# Mutating a minibinder against a Loigolactobacillus NTF2 family protein

The target was a nuclear transport factor 2 family protein from Loigolactobacillus.

Target sequence: MEAELTLVKTMLNTILTHQELTRLDEFFHPAFIAVLNGENINRTRYIERLTDLKTSNADITDLKIRDLFWSEKGAVTAHYIALITPENGRIDQVDVLALWQFKAGKLIFVNEVAWPLSPVAADFAADRTFIHQYII

Starting minibinder: MGIKLDMKSEKLFDKVFKILLDFKNGKIKLTPDDLVKIDIAFEKLLDKLDKFLRRLSVEDTNKFINAMQVEVKALGKVPDKERARLMKELWDKA

Predicted starting complex, target first:
Amino acid sequence: MEAELTLVKTMLNTILTHQELTRLDEFFHPAFIAVLNGENINRTRYIERLTDLKTSNADITDLKIRDLFWSEKGAVTAHYIALITPENGRIDQVDVLALWQFKAGKLIFVNEVAWPLSPVAADFAADRTFIHQYII
Amino acid sequence: MGIKLDMKSEKLFDKVFKILLDFKNGKIKLTPDDLVKIDIAFEKLLDKLDKFLRRLSVEDTNKFINAMQVEVKALGKVPDKERARLMKELWDKA
Repeated sequence: MEAELTLVKTMLNTILTHQELTRLDEFFHPAFIAVLNGENINRTRYIERLTDLKTSNADITDLKIRDLFWSEKGAVTAHYIALITPENGRIDQVDVLALWQFKAGKLIFVNEVAWPLSPVAADFAADRTFIHQYII
Repeated sequence: MGIKLDMKSEKLFDKVFKILLDFKNGKIKLTPDDLVKIDIAFEKLLDKLDKFLRRLSVEDTNKFINAMQVEVKALGKVPDKERARLMKELWDKA
């Protein structure tokens, strides 16, 4: 349905690209849960990651949406590339595949996998998996 | 939905993955020209993925994402060639 596609597209731009975190409640259901690279993350922890990203010198400077389509029963599949500019100015790319689900007109669930496209993103490593080594 | 990548796409995936692994392990350095070549290879892979994803039900999309999450987590724990092979096998199963 078009409303769900618009919600995801608008959220990606507002929250991830422009980091307007005061608007989170417009998009995310109070019971929102994420699975990020296999880790269950509640709404509070998800917001903490977005806040940490915003307060760092690493910004998502652009999102290249490759595909965004409605699947049956009100789910939306998103495939996009995030362009991340750390404080050193080198542009890094992270490929993201996510399935979003909705309740009461808001995002209630995402199942997401993210991995780096850039071989020079090795400086991001702070996690136990390959993909977390390349994501801030 | 047992869609397999063609042989050219599989060779491209293996090549790109090996380059990334060699760079991570310090075996090679990447020039700006190398980055352009890697970007082109990833673009081809991403085009195939986009077409594949549109064929999946919600249930199968979750299975594919879950399988990719396992492979992403495991990549740092397997030998170079095994990591490339496991990613290709996962792709072929979905």

Every structure and binding effect described here, however plausible, was computed rather than measured.

## Step 1: K73Y

The predicted effect of K73Y on binding was neutral. Neither lysine nor tyrosine at this spot on the binder's helix 4 made steady contact with the target. The pose shifted, but the starting design remained the incumbent.

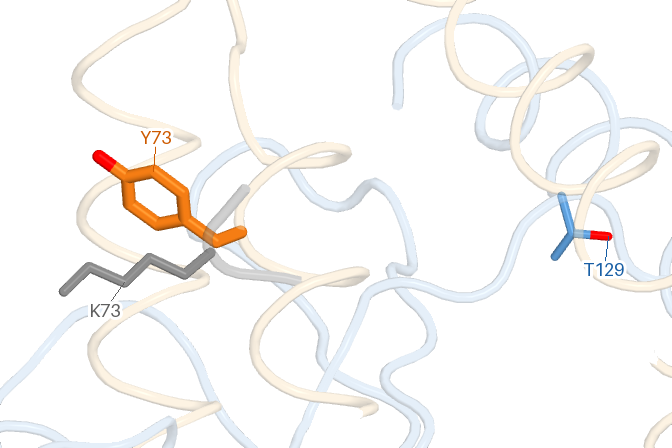
K73Y near target T129, with the old side chain in gray, the new one in orange and the target in blue. The close-ups each come from a single predicted structure, whose polar contacts are dashed; a bond that most other predictions lack is treated as absent in the text.

## Step 2: F42K, L46S and D80P

With F42K, L46S and D80P, the binder was predicted to grip the target far better, and this variant became the incumbent. In helix 3, L46 had packed against target R66 and H79. The smaller, polar serine instead hydrogen-bonded to target R66 and D95. In helix 2, F42 had rested on target L117, whereas lysine only grazed target W115. In helix 5, proline brushed target D127 where aspartate had made no steady contact.

The pose shifted, and binder E43 lost its salt bridge to target R66. Serine plausibly suited this charged patch, but the credit could not yet be divided among the mutations.

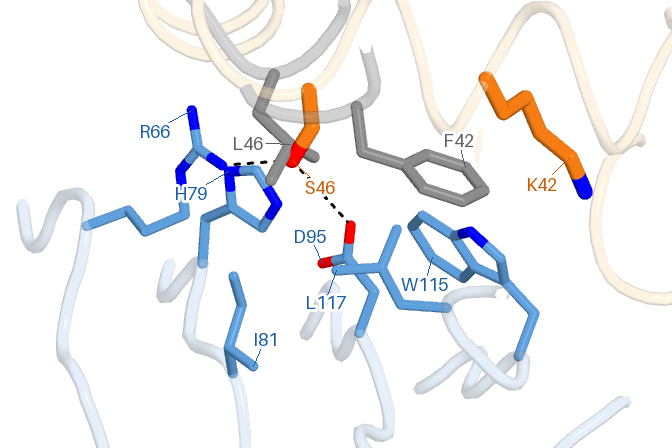
L46S and F42K with target R66, H79, D95, W115 and L117.

## Step 3: L45A

The L45A variant was modelled to bind far less tightly than the incumbent. Neither side chain at this loop position held a contact with the target, yet the pose moved and binder E43 paired with target R66 again. The leucine may have supported the binder's own shape, but the contacts did not explain the loss.

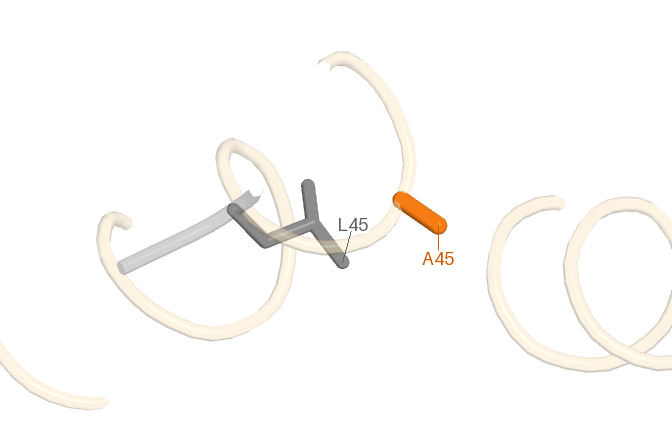
L45A, with the old binder laid onto the new pose and no target residue close enough to draw.

## Step 4: T61I

Per the model, T61I probably boosted affinity, and it was carried forward. Threonine in helix 4 had only skimmed target T77 and L99. Isoleucine, also branched but larger and wholly nonpolar, packed against target F69. Binder I65 also gained contact with target L99, and binder W91 with target P119. A better-filled hydrophobic patch was the likely benefit.

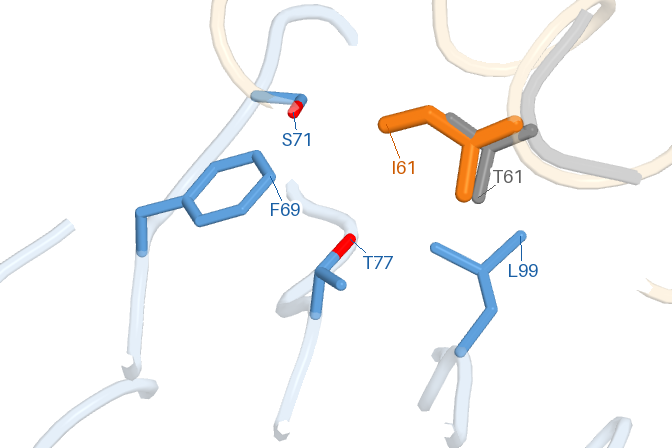
T61I with target F69, S71, T77 and L99.

## Step 5: N62R

N62R came out far weaker than the incumbent in the prediction. The helix 4 asparagine had packed on target L99 and hydrogen-bonded to target N111, while arginine made only glancing contact with either. A short amide apparently fitted where a long, charged chain could not.

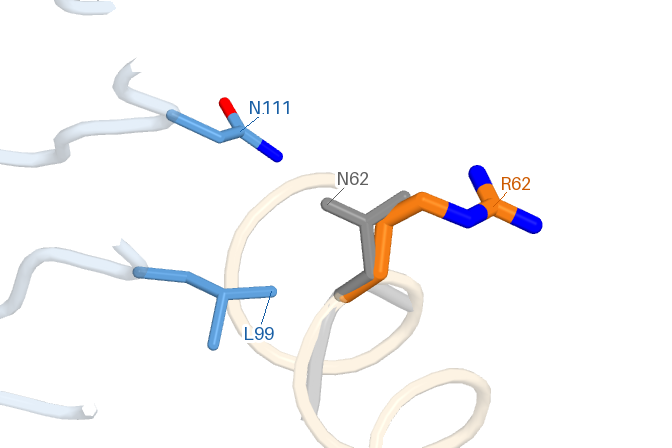
N62R with target L99 and N111.

## Step 6: R54L

The computed effect of R54L on binding was strongly unfavorable. Arginine in helix 3 had both lain against target F69 and formed a salt bridge with target D67. Leucine kept the packing but had nothing to offer the carboxylate, which suggested that the polar contact mattered.

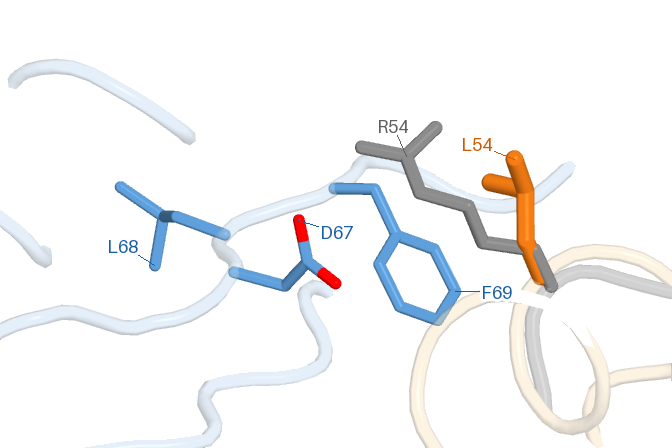
R54L with target D67, L68 and F69.

## Step 7: S46Q, I61T and A84K

With S46Q, I61T and A84K, the modelled grip was far worse. Glutamine hydrogen-bonded to target H79 and D95 but lost serine's hydrogen bond to target R66. Threonine traded isoleucine's contact with target F69 for L99, and lysine in helix 5 gave up alanine's contact with target F124. In the shifted pose, binder E43 left target S118 for R66. Undoing step 4 probably contributed, though any of these mutations could have hurt.

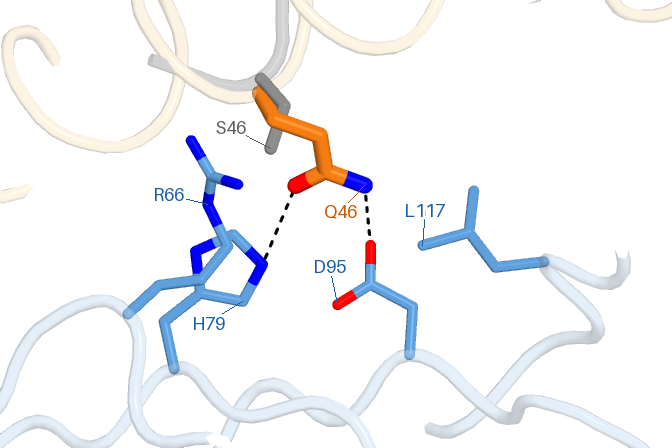
S46Q with target R66, H79, D95 and L117.

## Step 8: V58H, N62V and G76M

The variant carrying V58H, N62V and G76M, all in helix 4, was predicted to bind far less tightly. Valine 58 had packed on target A75, and the bulkier histidine reached target S71, E72, K73 and L99 instead. Valine at binder position 62 lost the hydrogen bond to target N111, as arginine had, while position 76 made no steady contact before or after. The pose shifted, and binder S46 lost its bond to target R66. Histidine's new contacts did not rescue the combination.

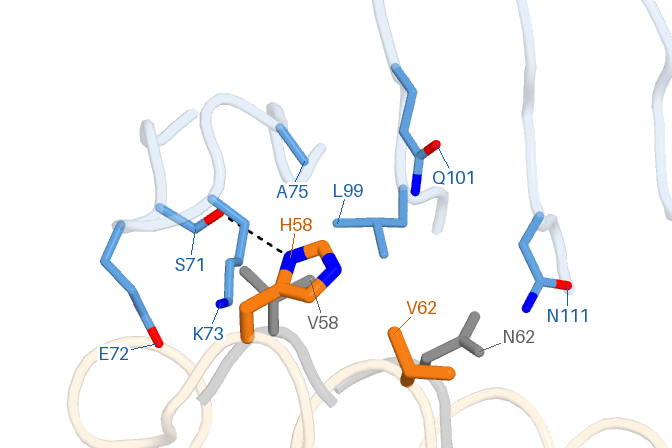
V58H and N62V with target S71, E72, K73, A75, L99 and N111.

## Step 9: D50E

In the model, D50E lowered affinity sharply. The helix 3 aspartate had packed on target D67 and H79 and hydrogen-bonded to the histidine, despite the like charge of D67 nearby. Glutamate kept only the D67 packing, and binder S46 lost its hydrogen bond to target R66. With the charge unchanged, the extra methylene seemed enough to spoil the geometry.

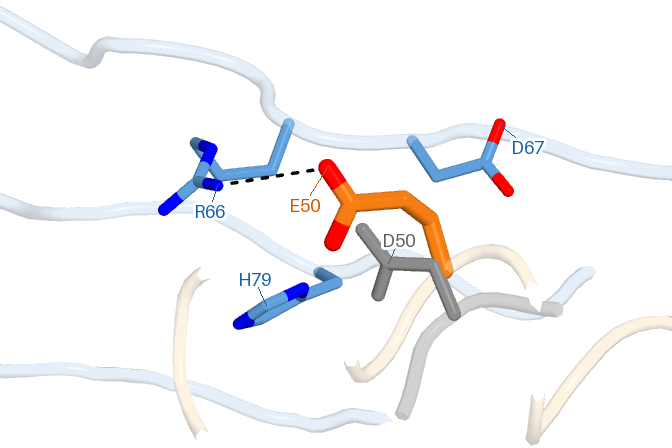
D50E with target R66, D67 and H79.

## Step 10: R54Y, K73P and A84L

Together, R54Y, K73P and A84L were predicted to be weaker than the incumbent. Tyrosine still packed on target F69 but lost the salt bridge to target D67. Leucine lost alanine's contact with target F124. Proline, like the lysine before it, made no steady target contact, though it could have strained helix 4. Binder S46 also switched from target R66 to D95. The result echoed R54L without isolating a cause.

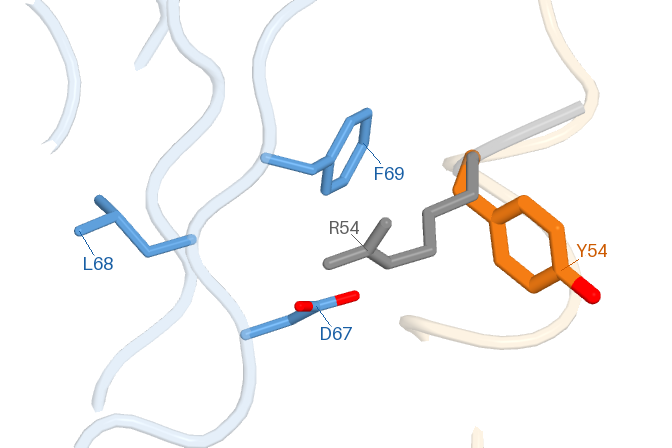
R54Y with target D67, L68 and F69.

## Step 11: R54K, I65V and M87L

The predicted effect of R54K, I65V and M87L was strongly unfavorable. Lysine preserved both of arginine's contacts, with target D67 and F69. In helix 4, I65 had spread across the target's sheet, and the shorter valine no longer reached target A98 or L99. In helix 5, leucine dropped methionine's contact with target S118, and the pose shifted. Thinner packing was a plausible cause, and keeping the salt bridge was not enough to protect the design.

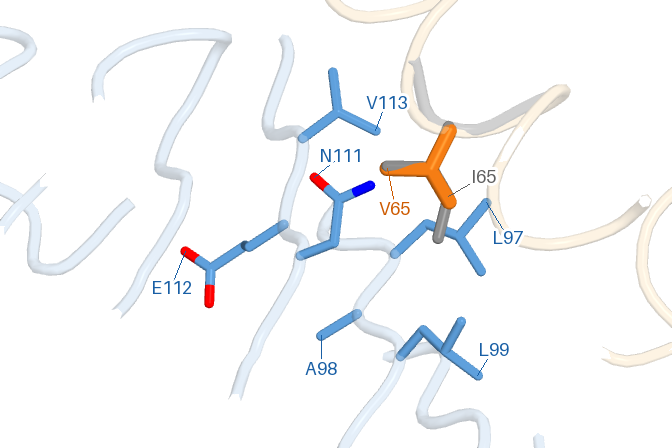
I65V with target L97, A98, L99, N111, E112 and V113.

## Step 12: R54A, I65Y and N66A

With R54A, I65Y and N66A, the expected grip was far worse, and the model could not place the binder reliably. The alanines removed the side chains that had bonded to target D67 and N111, while tyrosine brought a large ring into isoleucine's close-packed site. Any of these might have been disruptive, but the new contacts could not be read.

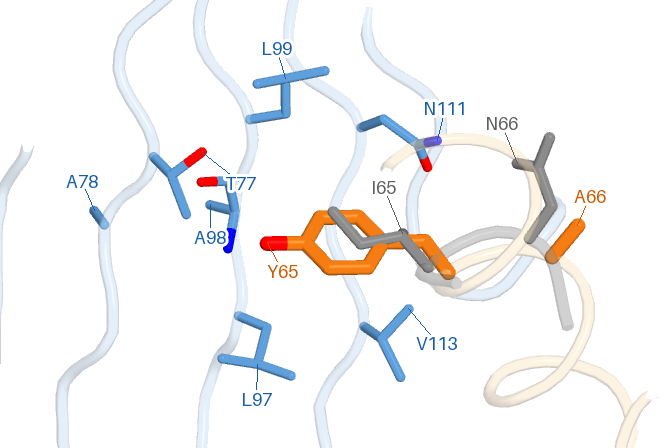
I65Y and N66A with target L97, A98, L99, N111 and V113.

## Step 13: D50M

The D50M variant was computed to bind far less tightly than the incumbent. Methionine removed the like-charge pairing with target D67 and extended the packing to target F69 and L97. However, it lost the hydrogen bond to target H79, and binder L53 lost contact with target F69. Added hydrophobic contact apparently could not replace a well-placed polar group.

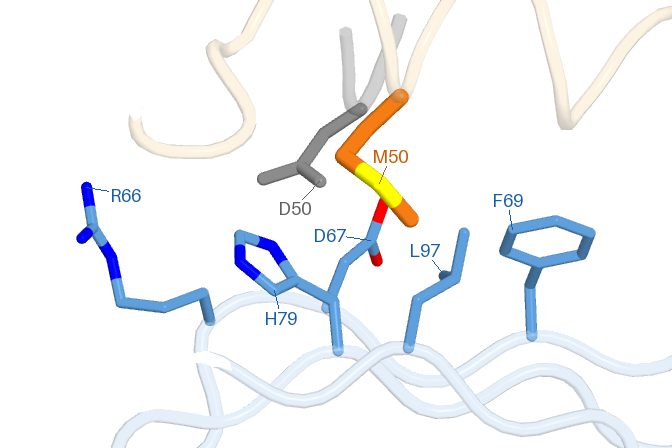
D50M with target R66, D67, F69, H79 and L97.

## Step 14: I61Q, M68L and R83T

Per the model, I61Q, M68L and R83T probably cut affinity steeply. Glutamine kept isoleucine's contact with target F69, added L99, and hydrogen-bonded to target S71 and T77. Leucine in helix 4 touched target V113 and W115, as methionine had, while threonine in helix 5 lost arginine's packing on target F124. The pose shifted, with binder E43 replacing S46 as the partner of target R66. Burying an amide may have been costly, but no mutation could be singled out.

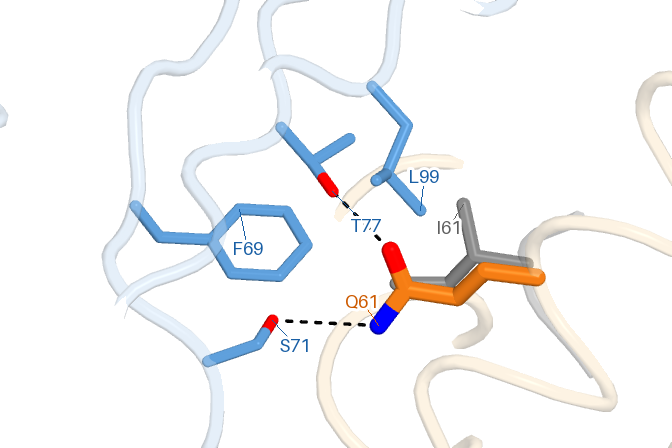
I61Q with target F69, S71, T77 and L99.

## Step 15: S46L

Against the incumbent, S46L was predicted to be far weaker. Restoring the original leucine replaced the hydrogen bond to target R66 with simple packing. The pose shifted, binder E43 left target S118, and binder E43 and D50 both formed salt bridges with target R66, as they had at the start. This lone reversal showed that the serine mattered, and suggested that it accounted for a good part of the gain in step 2.

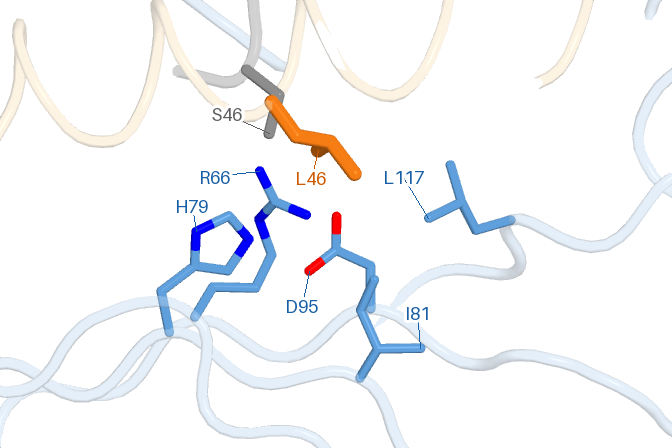
S46L with target R66, H79, D95 and L117.

## Step 16: D50V

The modelled effect of D50V on binding was strongly unfavorable. Valine packed on target D67 but lost aspartate's contacts with target H79. The pose moved, and hydrogen bonds broke between binder S46 and target R66 and between binder E43 and target S118. Glutamate, methionine and valine had all forfeited the hydrogen bond to target H79, making it the likeliest common cause.

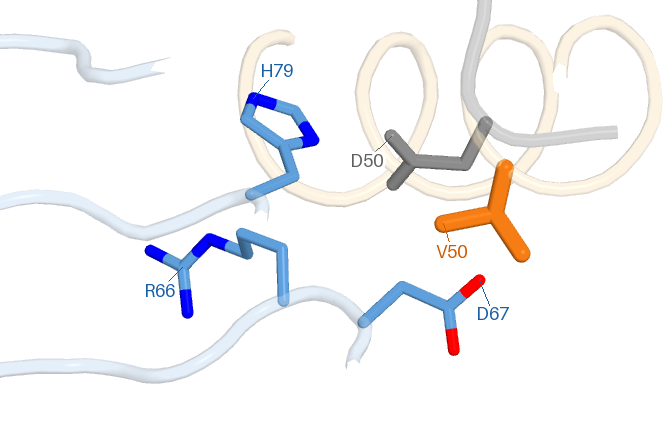
D50V with target R66, D67 and H79.

## Step 17: V72Q

With V72Q, the binder was predicted to grip the target better, and the variant became the incumbent. Valine in helix 4 had packed on target V113 and W115, whereas glutamine touched only W115. Binder I61 gained contact with target L99, while binder E43 and W91 lost packing on target S118 and P119, respectively. A polar side chain may have suited this spot, but the contacts gave no clear reason for the gain.

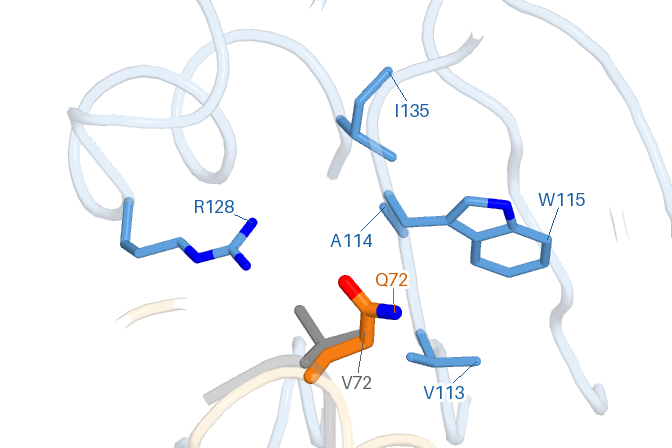
V72Q with target V113, A114, W115, R128 and I135.

## Step 18: R54Q

The R54Q variant was predicted to bind about as tightly as the incumbent, so arginine stayed. Glutamine kept the packing on target F69 and replaced the salt bridge to target D67 with a hydrogen bond. Set beside R54L, this suggested that the site needed a polar partner for D67 but not necessarily a positive charge.

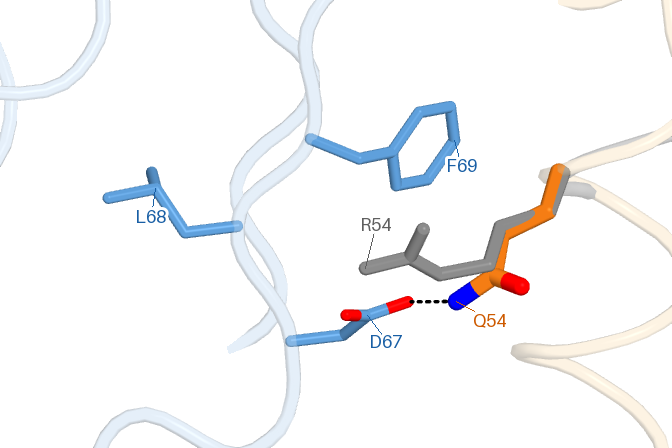
R54Q with target D67, L68 and F69.

## The resulting design

The best design came from step 17 and carried F42K, L46S, T61I, V72Q and D80P. It was predicted to bind far better than the starting design, with a confidently modelled interface.

Final sequence: MGIKLDMKSEKLFDKVFKILLDFKNGKIKLTPDDLVKIDIAKEKLSDKLDKFLRRLSVEDINKFINAMQVEQKALGKVPPKERARLMKELWDKA

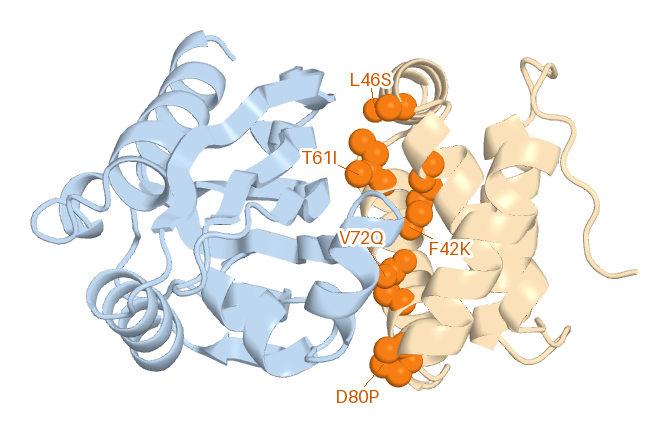
The whole final complex, with the target in pale blue, the binder in pale orange and the side chains that differ from the start as orange spheres.

## What this target wants from a binder

Along helix 3, the predictions favored precisely placed polar groups: a small serine at binder position 46 for target R66, aspartate at 50 for target H79, and arginine or glutamine at 54 to engage target D67 while lying on F69. Hydrophobic replacements at all three positions fared badly, as did lengthening the aspartate.

Along helix 4, they favored isoleucine at binder position 61 against target F69 and L99, asparagine at 62 for target N111, and glutamine over valine at 72 beside target W115. Binder I65 anchored the packing across target L97 to L99 and N111 to V113, though it was only ever changed alongside other residues. Binder L53, V58, F64 and M68 added nonpolar contact, and N66 and Q69 hydrogen-bonded to target N111, but none was tested alone.

The predictions also argued against trimming binder L45, despite its lack of target contacts, and against chasing contacts for their own sake. In particular, a salt bridge between binder E43 and target R66 reappeared only in shifted poses that were predicted to bind far worse.